# Shaping a minibinder against an acyl-homoserine-lactone synthase

The chemical problem at this site is a mixed surface: prolines, methionines and aromatic rings lie among charged side chains and exposed backbone. A binder has to cover the nonpolar parts without leaving the polar ones short of partners. The target was an acyl-homoserine-lactone synthase from an unclassified Mesorhizobium, and the binder was an 85-residue miniprotein. All structures and outcomes described here were computed, with each design judged at its modelled interface, and none was measured.

Target sequence: AATYLLGMEEGRVVTSARLIPTSEPHMVSEVFPHMCERTGVPRRPDWAEWTRTFVVPDKRATGLRGTLTQLCCAVMEYALDEGLSAVGGVQETYFMPHHGALKWHAEPLGMAREENGEWYIVAYIDVNEAALASVRKILGINHPLIVRRGVQRAFLRWPAHLEVAG

Starting binder: MSDFDLDDFEDLDDLADDDDDDDLNEALFDAFKNGDKEEAKSAIKDILRNKLRSGNPNARELLDEVRNGKIDSREFIVRFFEILA

The predicted pose of the binder on its target:
Amino acid sequence: AATYLLGMEEGRVVTSARLIPTSEPHMVSEVFPHMCERTGVPRRPDWAEWTRTFVVPDKRATGLRGTLTQLCCAVMEYALDEGLSAVGGVQETYFMPHHGALKWHAEPLGMAREENGEWYIVAYIDVNEAALASVRKILGINHPLIVRRGVQRAFLRWPAHLEVAG
Amino acid sequence: MSDFDLDDFEDLDDLADDDDDDDLNEALFDAFKNGDKEEAKSAIKDILRNKLRSGNPNARELLDEVRNGKIDSREFIVRFFEILA
Repeated sequence: AATYLLGMEEGRVVTSARLIPTSEPHMVSEVFPHMCERTGVPRRPDWAEWTRTFVVPDKRATGLRGTLTQLCCAVMEYALDEGLSAVGGVQETYFMPHHGALKWHAEPLGMAREENGEWYIVAYIDVNEAALASVRKILGINHPLIVRRGVQRAFLRWPAHLEVAG
Repeated sequence: MSDFDLDDFEDLDDLADDDDDDDLNEALFDAFKNGDKEEAKSAIKDILRNKLRSGNPNARELLDEVRNGKIDSREFIVRFFEILA
């Protein structure tokens, strides 16, 4: 069961993230278990695997104030609201310094590996109020980014549809 | 971008710039995203110098392992990522 956060601009989806509880089959457990050699594959209902992140090409900017960071803020906001302890998964290594720039604590679960000229790592980020506050400060906002529409279900029991984040 | 020549990190100068850690992390993000290996190396050095100056024991252990030849570049970068928090 999966939850999607969708970033909308003028009726267009410009960014997204997918969250799956690690207590269910997920990308790392089914495809990349070998990338968790430091800690083992996470299998907890309060840890969410964050996948299928995209930012449309015209919204990909260098630096920390673009659409990617807004998505990160929305993911942290959602995770905190739903009582999650960690979010993470397989990701390109350049996300690691991005997390550091947001003052997020990210723990690598294994070694980085190269696939087709790109480097990947499995890492999980602690979910807490300080992490949300930090990314909000970087974005210069004081308000929630997530808008919830339709029937809402708790992540820890039943996956929920979310139409808009950020 | 995660494979660096570890010889470049064996002797870090304690006279490193007092650049803000926030600025260094942003520079590192940009360097990694753009594939700019020399800029990434420079940012990693500066971050490690700041962590050493602040007494971070994980940074000291990492550099000791580099000096003693006990770590390869792939393990180095993972350990470095861990101390960015």

The starting model engaged the target mainly through two helices. Binder helix 1 set L28, F29 and F32 against the target helix bearing Y94, P97 and H98. Binder helix 4 placed V78 against target R38, P108 and M111, and F81 against target T93, M96 and I121.

## Round 1: D3L

With D3L in place, the target was predicted to be engaged far worse than by the starting design, which remained the running best. Binder D3, in the N-terminal loop, had made no persistent target contact, and the leucine variant could not be placed reliably. The contacts do not explain so large a loss.

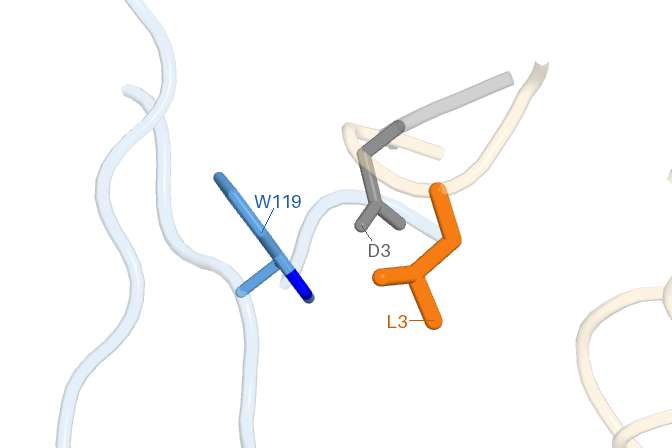
D3L near target W119, with the variant laid onto the earlier pose; in the close-ups, old side chains are gray, new ones orange and target residues blue. Dashes in these pictures mark polar contacts in a single prediction; a bond that most other predictions lack is treated as absent in the text.

## Round 2: R74F

The computed verdict on R74F was strongly detrimental, and it was dropped. Binder R74, in helix 4, had rested against target W119. Phenylalanine might seem a natural partner for tryptophan, but the variant had no dependable binding mode. The flexibility or charge of arginine may have mattered in a way that a rigid, neutral ring could not reproduce.

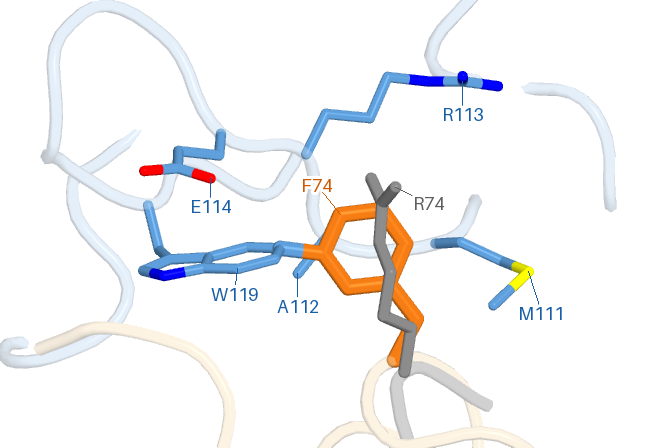
R74F with target M111, R113, W119 and their neighbours.

## Round 3: N25D + E26P

Introduced into the running best, N25D + E26P produced a large loss in predicted binding and was discarded. In helix 1, binder N25 had hydrogen-bonded to the backbone of target G100 and touched A101, while E26 lay against target L64. The variant's placement was uncertain. Aspartate lacks asparagine's side-chain hydrogen-bond donor, and proline can disrupt a helix, so either substitution could have been responsible.

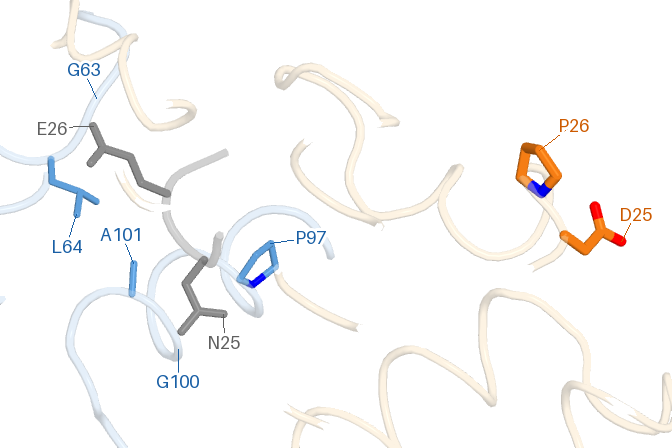
N25D + E26P laid onto the earlier pose, with target G63, L64, P97, G100 and A101.

## Round 4: L28Y

With L28Y, modelled engagement was far poorer, and the running best stood. Binder L28, in helix 1, had sat against the ring of target P97, and with tyrosine no convincing complex emerged. Aromatic rings often stack well on proline, but this position may lack room for a longer side chain ending in a hydroxyl.

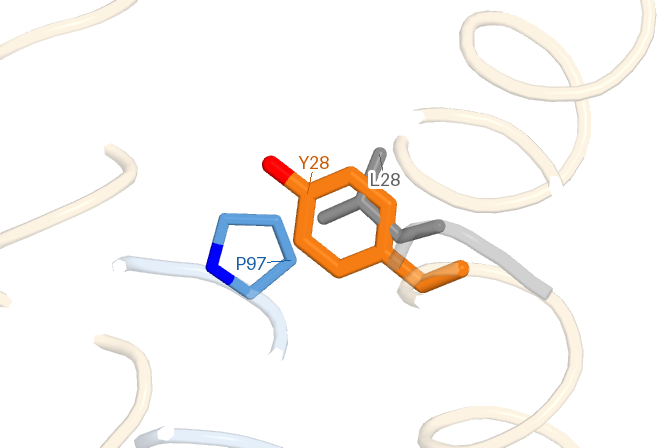
L28Y beside target P97.

## Round 5: S2G

S2G was computed to be beneficial and became the running best. Binder S2, in the N-terminal loop, had leaned on target W119, which glycine only grazed. Meanwhile, the backbone of binder M1 gained a hydrogen bond to target T93, and binder R74 picked up target M111. Removing the side chain probably let the terminus settle where its backbone could pair with the target.

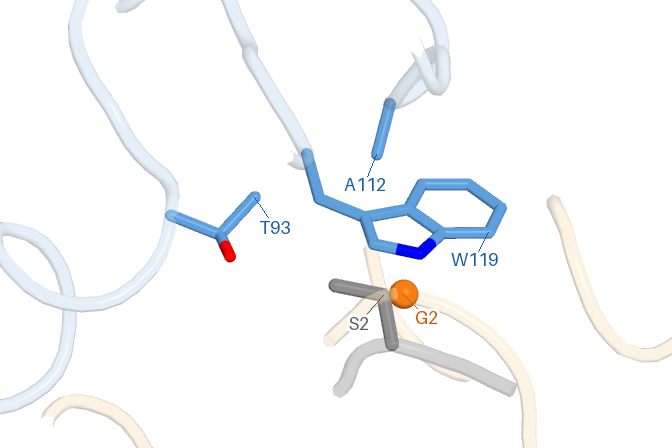
S2G with target T93, A112 and W119.

## Round 6: E26Q + D72V

The pair E26Q + D72V caused a large drop in predicted binding and was not kept. Binder E26 had contacted target L64, whereas D72, in the loop before helix 4, had no regular partner on the target. The variant could not be positioned with confidence. Glutamine is a mild replacement, and an aspartate just before a helix can stabilize its first turn, so I suspect D72V, although the two were not separated.

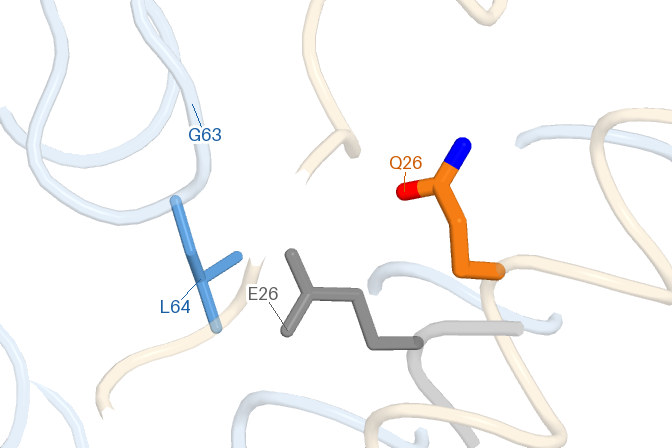
The E26Q substitution beside target G63 and L64.

## Round 7: G2D

With G2D, the target was predicted to be engaged worse than by the running best, so glycine stayed. Aspartate restored the contact with target W119 that serine had made, but binder M1 lost its backbone hydrogen bond to target T93. Of the three residues seen at position 2, only glycine came with that bond, which suggests that backbone freedom was worth more here than touching the tryptophan.

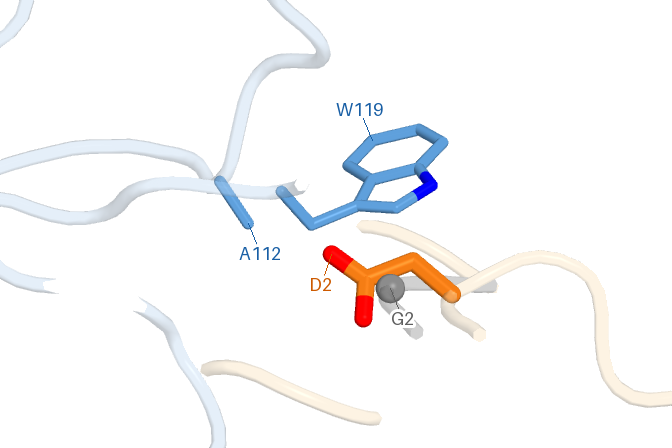
G2D with target A112 and W119.

## Round 8: F81L

The prediction for F81L was strongly unfavorable, and phenylalanine was retained. From helix 4, binder F81 had bridged T93 and M96 on a target helix and I121 on a target strand. The leucine variant found no reliable arrangement on the target. Hydrophobicity alone was apparently insufficient, and spanning these residues probably required the ring's reach and broad face.

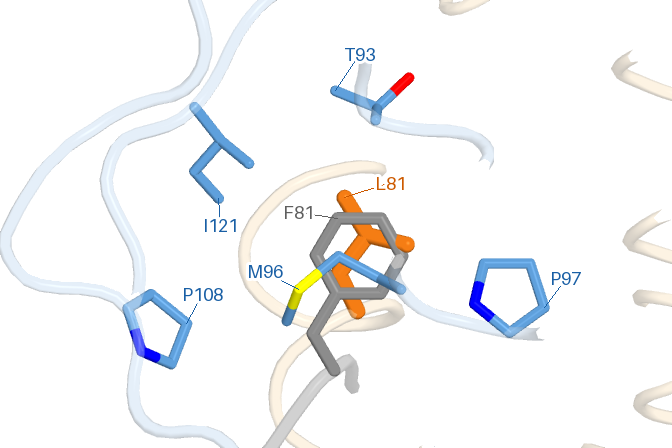
F81L among target T93, M96, P97, P108 and I121.

## Round 9: L28K

Introduced into the running best, L28K brought a large loss in predicted binding and was set aside. Leucine's contact with target P97 gave way to a complex with no well-defined geometry. Lysine would put a charge beside a nonpolar ring that cannot compensate it. Together with the tyrosine result, this suggests that binder position 28 suits a compact, wholly nonpolar side chain.

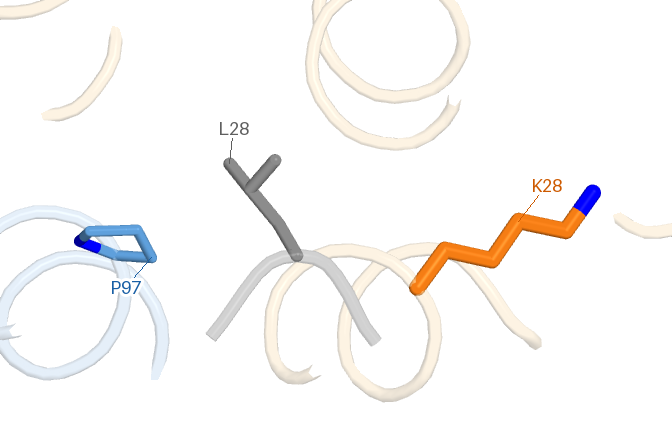
L28K laid onto the earlier pose beside target P97.

## Round 10: E82Y

With E82Y, modelled engagement was weaker, and the running best was unchanged. Binder E82, in helix 4, had formed a salt bridge with target R38 and lain against P108. Tyrosine touched both but could not supply the ion pair. Binder V78 also lost target R38, and binder R74 lost target M111, so the bulky ring may have disturbed the seating of the helix.

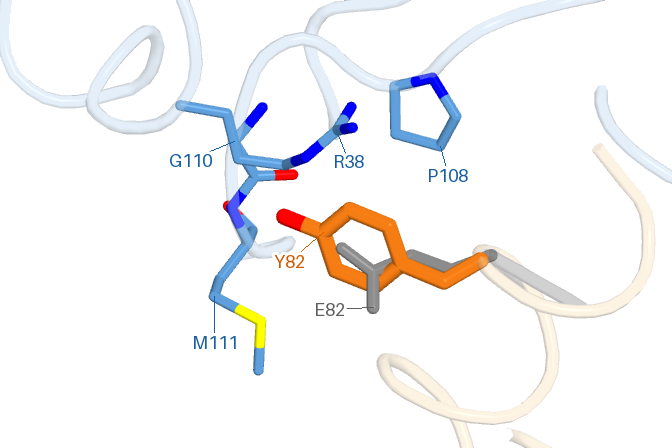
E82Y with target R38, P108, G110 and M111, the old binder laid onto the new pose.

## Round 11: E26F

E26F came out as beneficial in the calculation and was carried forward. Glutamate at this helix 1 position had contacted only target L64, while phenylalanine covered G63 as well. A flat ring can lie over glycine's exposed backbone and against leucine without bringing a charge to either, which plausibly explains the gain. The earlier proline and glutamine variants offered no such surface, though each carried a second substitution.

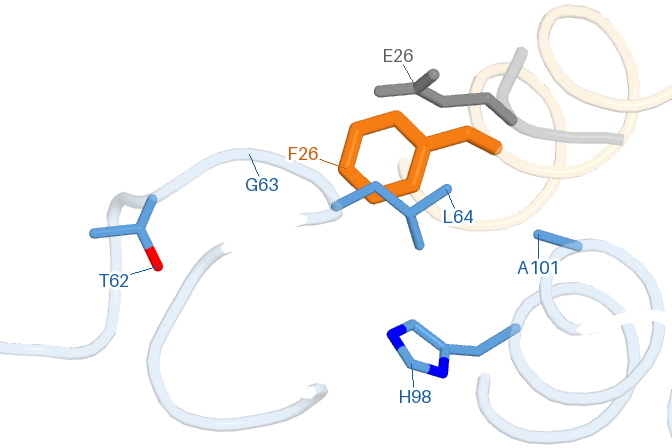
E26F with target T62, G63, L64, H98 and A101.

## Round 12: K33E + E82R

The double charge reversal K33E + E82R produced essentially no net change in predicted binding and was not adopted. In helix 1, binder E33 touched target Y94 just as lysine had. Binder R82 kept the P108 contact and exchanged the salt bridge to target R38 for one to target E107, while bringing its positive charge close to R38. These effects may have cancelled, although the share due to K33E is unknown.

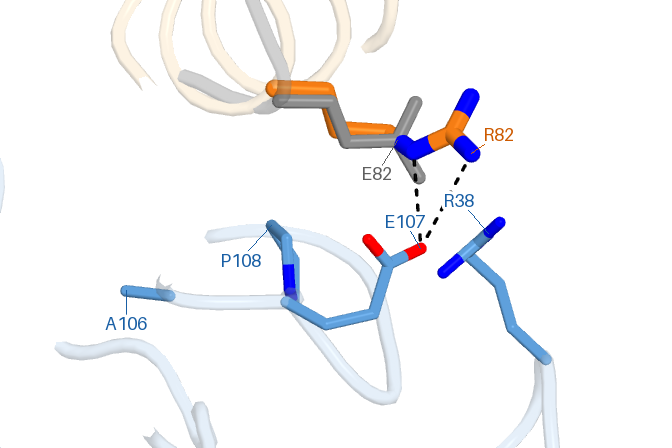
The E82R substitution with target R38, A106, E107 and P108.

## Round 13: V78S + A85I

With V78S + A85I, the target was predicted to be engaged far worse, and both were discarded. Binder V78 had nestled among target R38, P108 and M111, while the C-terminal A85 only brushed target W104. No trustworthy placement was obtained. Serine would remove nonpolar surface from a well-surrounded position, my preferred explanation, but isoleucine could also have crowded the terminus.

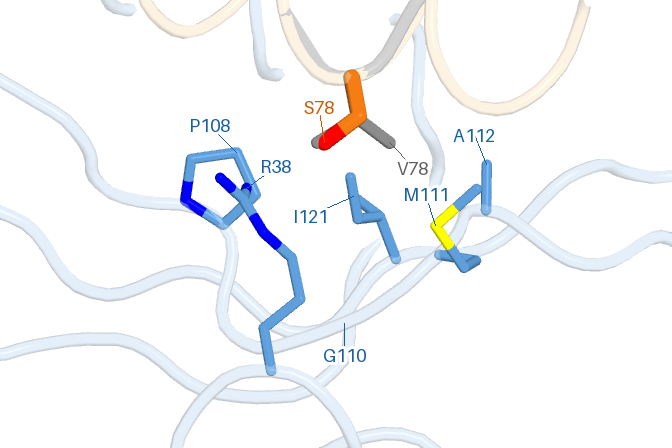
The V78S substitution laid onto the earlier pose, with target R38, P108, M111 and I121.

## Round 14: D30V + E82S

The computed verdict on D30V + E82S was beneficial, and the pair entered the running best. Binder position 30, in helix 1, made no lasting target contact with either residue. Serine at 82 gave up the R38 salt bridge and only skimmed target residues H105 to P108. However, binder A85 gained a backbone hydrogen bond to target H105 and a contact with K103, and binder F26 extended to target T62.

A smaller residue at 82 may have let the C-terminus approach the target strand, consistent with the absence of any gain from the tyrosine and arginine variants. Valine could also have acted indirectly on helix 1, so neither substitution can be credited alone.

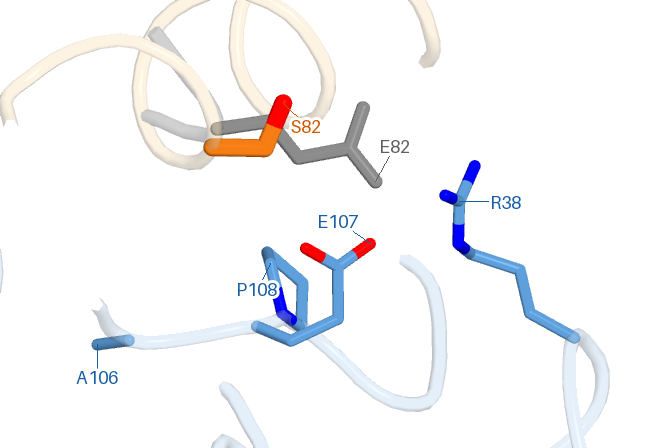
The E82S substitution with target R38, A106, E107 and P108.

## Round 15: E75L + L84Y

Introduced together, E75L + L84Y produced a large loss in predicted binding and were not kept. Both lie in helix 4. Binder E75, which by then formed a salt bridge with target R38, traded it for a leucine contact with M111. Like L84 before it, Y84 touched target P97, and it added a contact with G100 and hydrogen bonds to the backbone of M96 and P97. Binder F32 and F81 gained contacts with P97, and S82 hydrogen-bonded to target E107.

Against these gains, binder N25 lost its hydrogen bond to target G100, F81 lost T93, and A85 lost K103. The new interactions apparently displaced more valuable ones, but the cost cannot be divided between the substitutions.

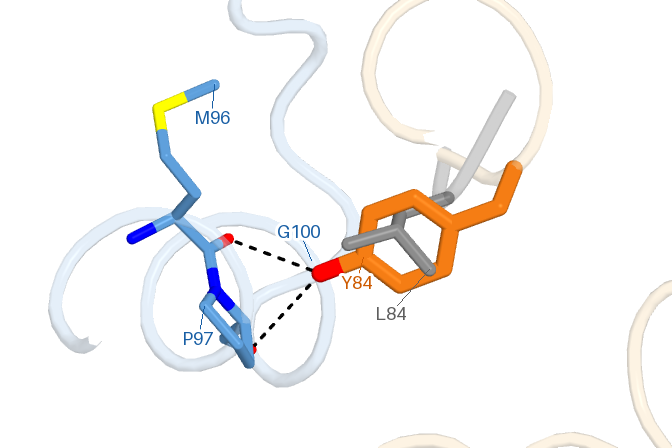
The L84Y substitution with target M96, P97 and G100.

## The resulting design

The best design overall carried S2G + E26F + D30V + E82S. Its predicted binding was far better than that of the starting design, and its interface was modelled with confidence.

Final binder: MGDFDLDDFEDLDDLADDDDDDDLNFALFVAFKNGDKEEAKSAIKDILRNKLRSGNPNARELLDEVRNGKIDSREFIVRFFSILA

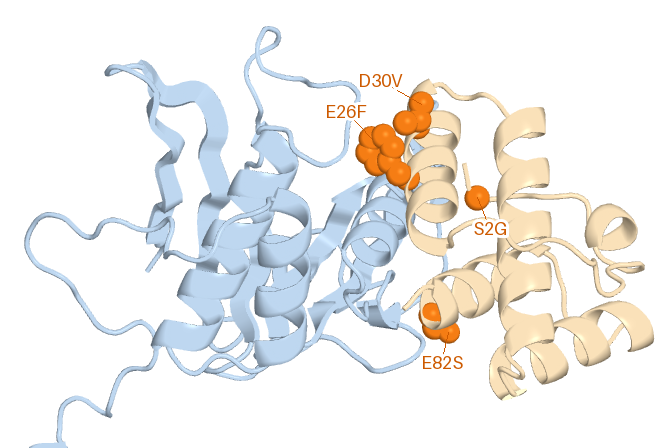
The final complex, with the target in pale blue, the binder in pale orange and side chains that differ from the start as orange spheres.

## What this target wants from a binder

The predictions favor a closely fitted nonpolar core around the target helix bearing P97, with leucine at binder position 28 and phenylalanine at 81. F29, F32 and V78 complete that core, although the phenylalanines were never varied and V78 changed only in a pair. An aromatic ring at 26 extends the interface over target T62, G63 and L64.

At the edges, the models favor glycine at binder position 2 and, less certainly, a small residue at 82, each accompanied by a backbone hydrogen bond from the nearby terminus. The favored design also keeps binder N25 bonded to target G100, with salt bridges from binder D22 to target K103 and binder E75 to target R38.

The predictions argue against tyrosine or lysine at 28, leucine at 81, tyrosine at 82, aspartate at 2, and replacing D3 or R74 with the hydrophobic residues tried. They also favor protecting established interactions over adding contacts that displace them.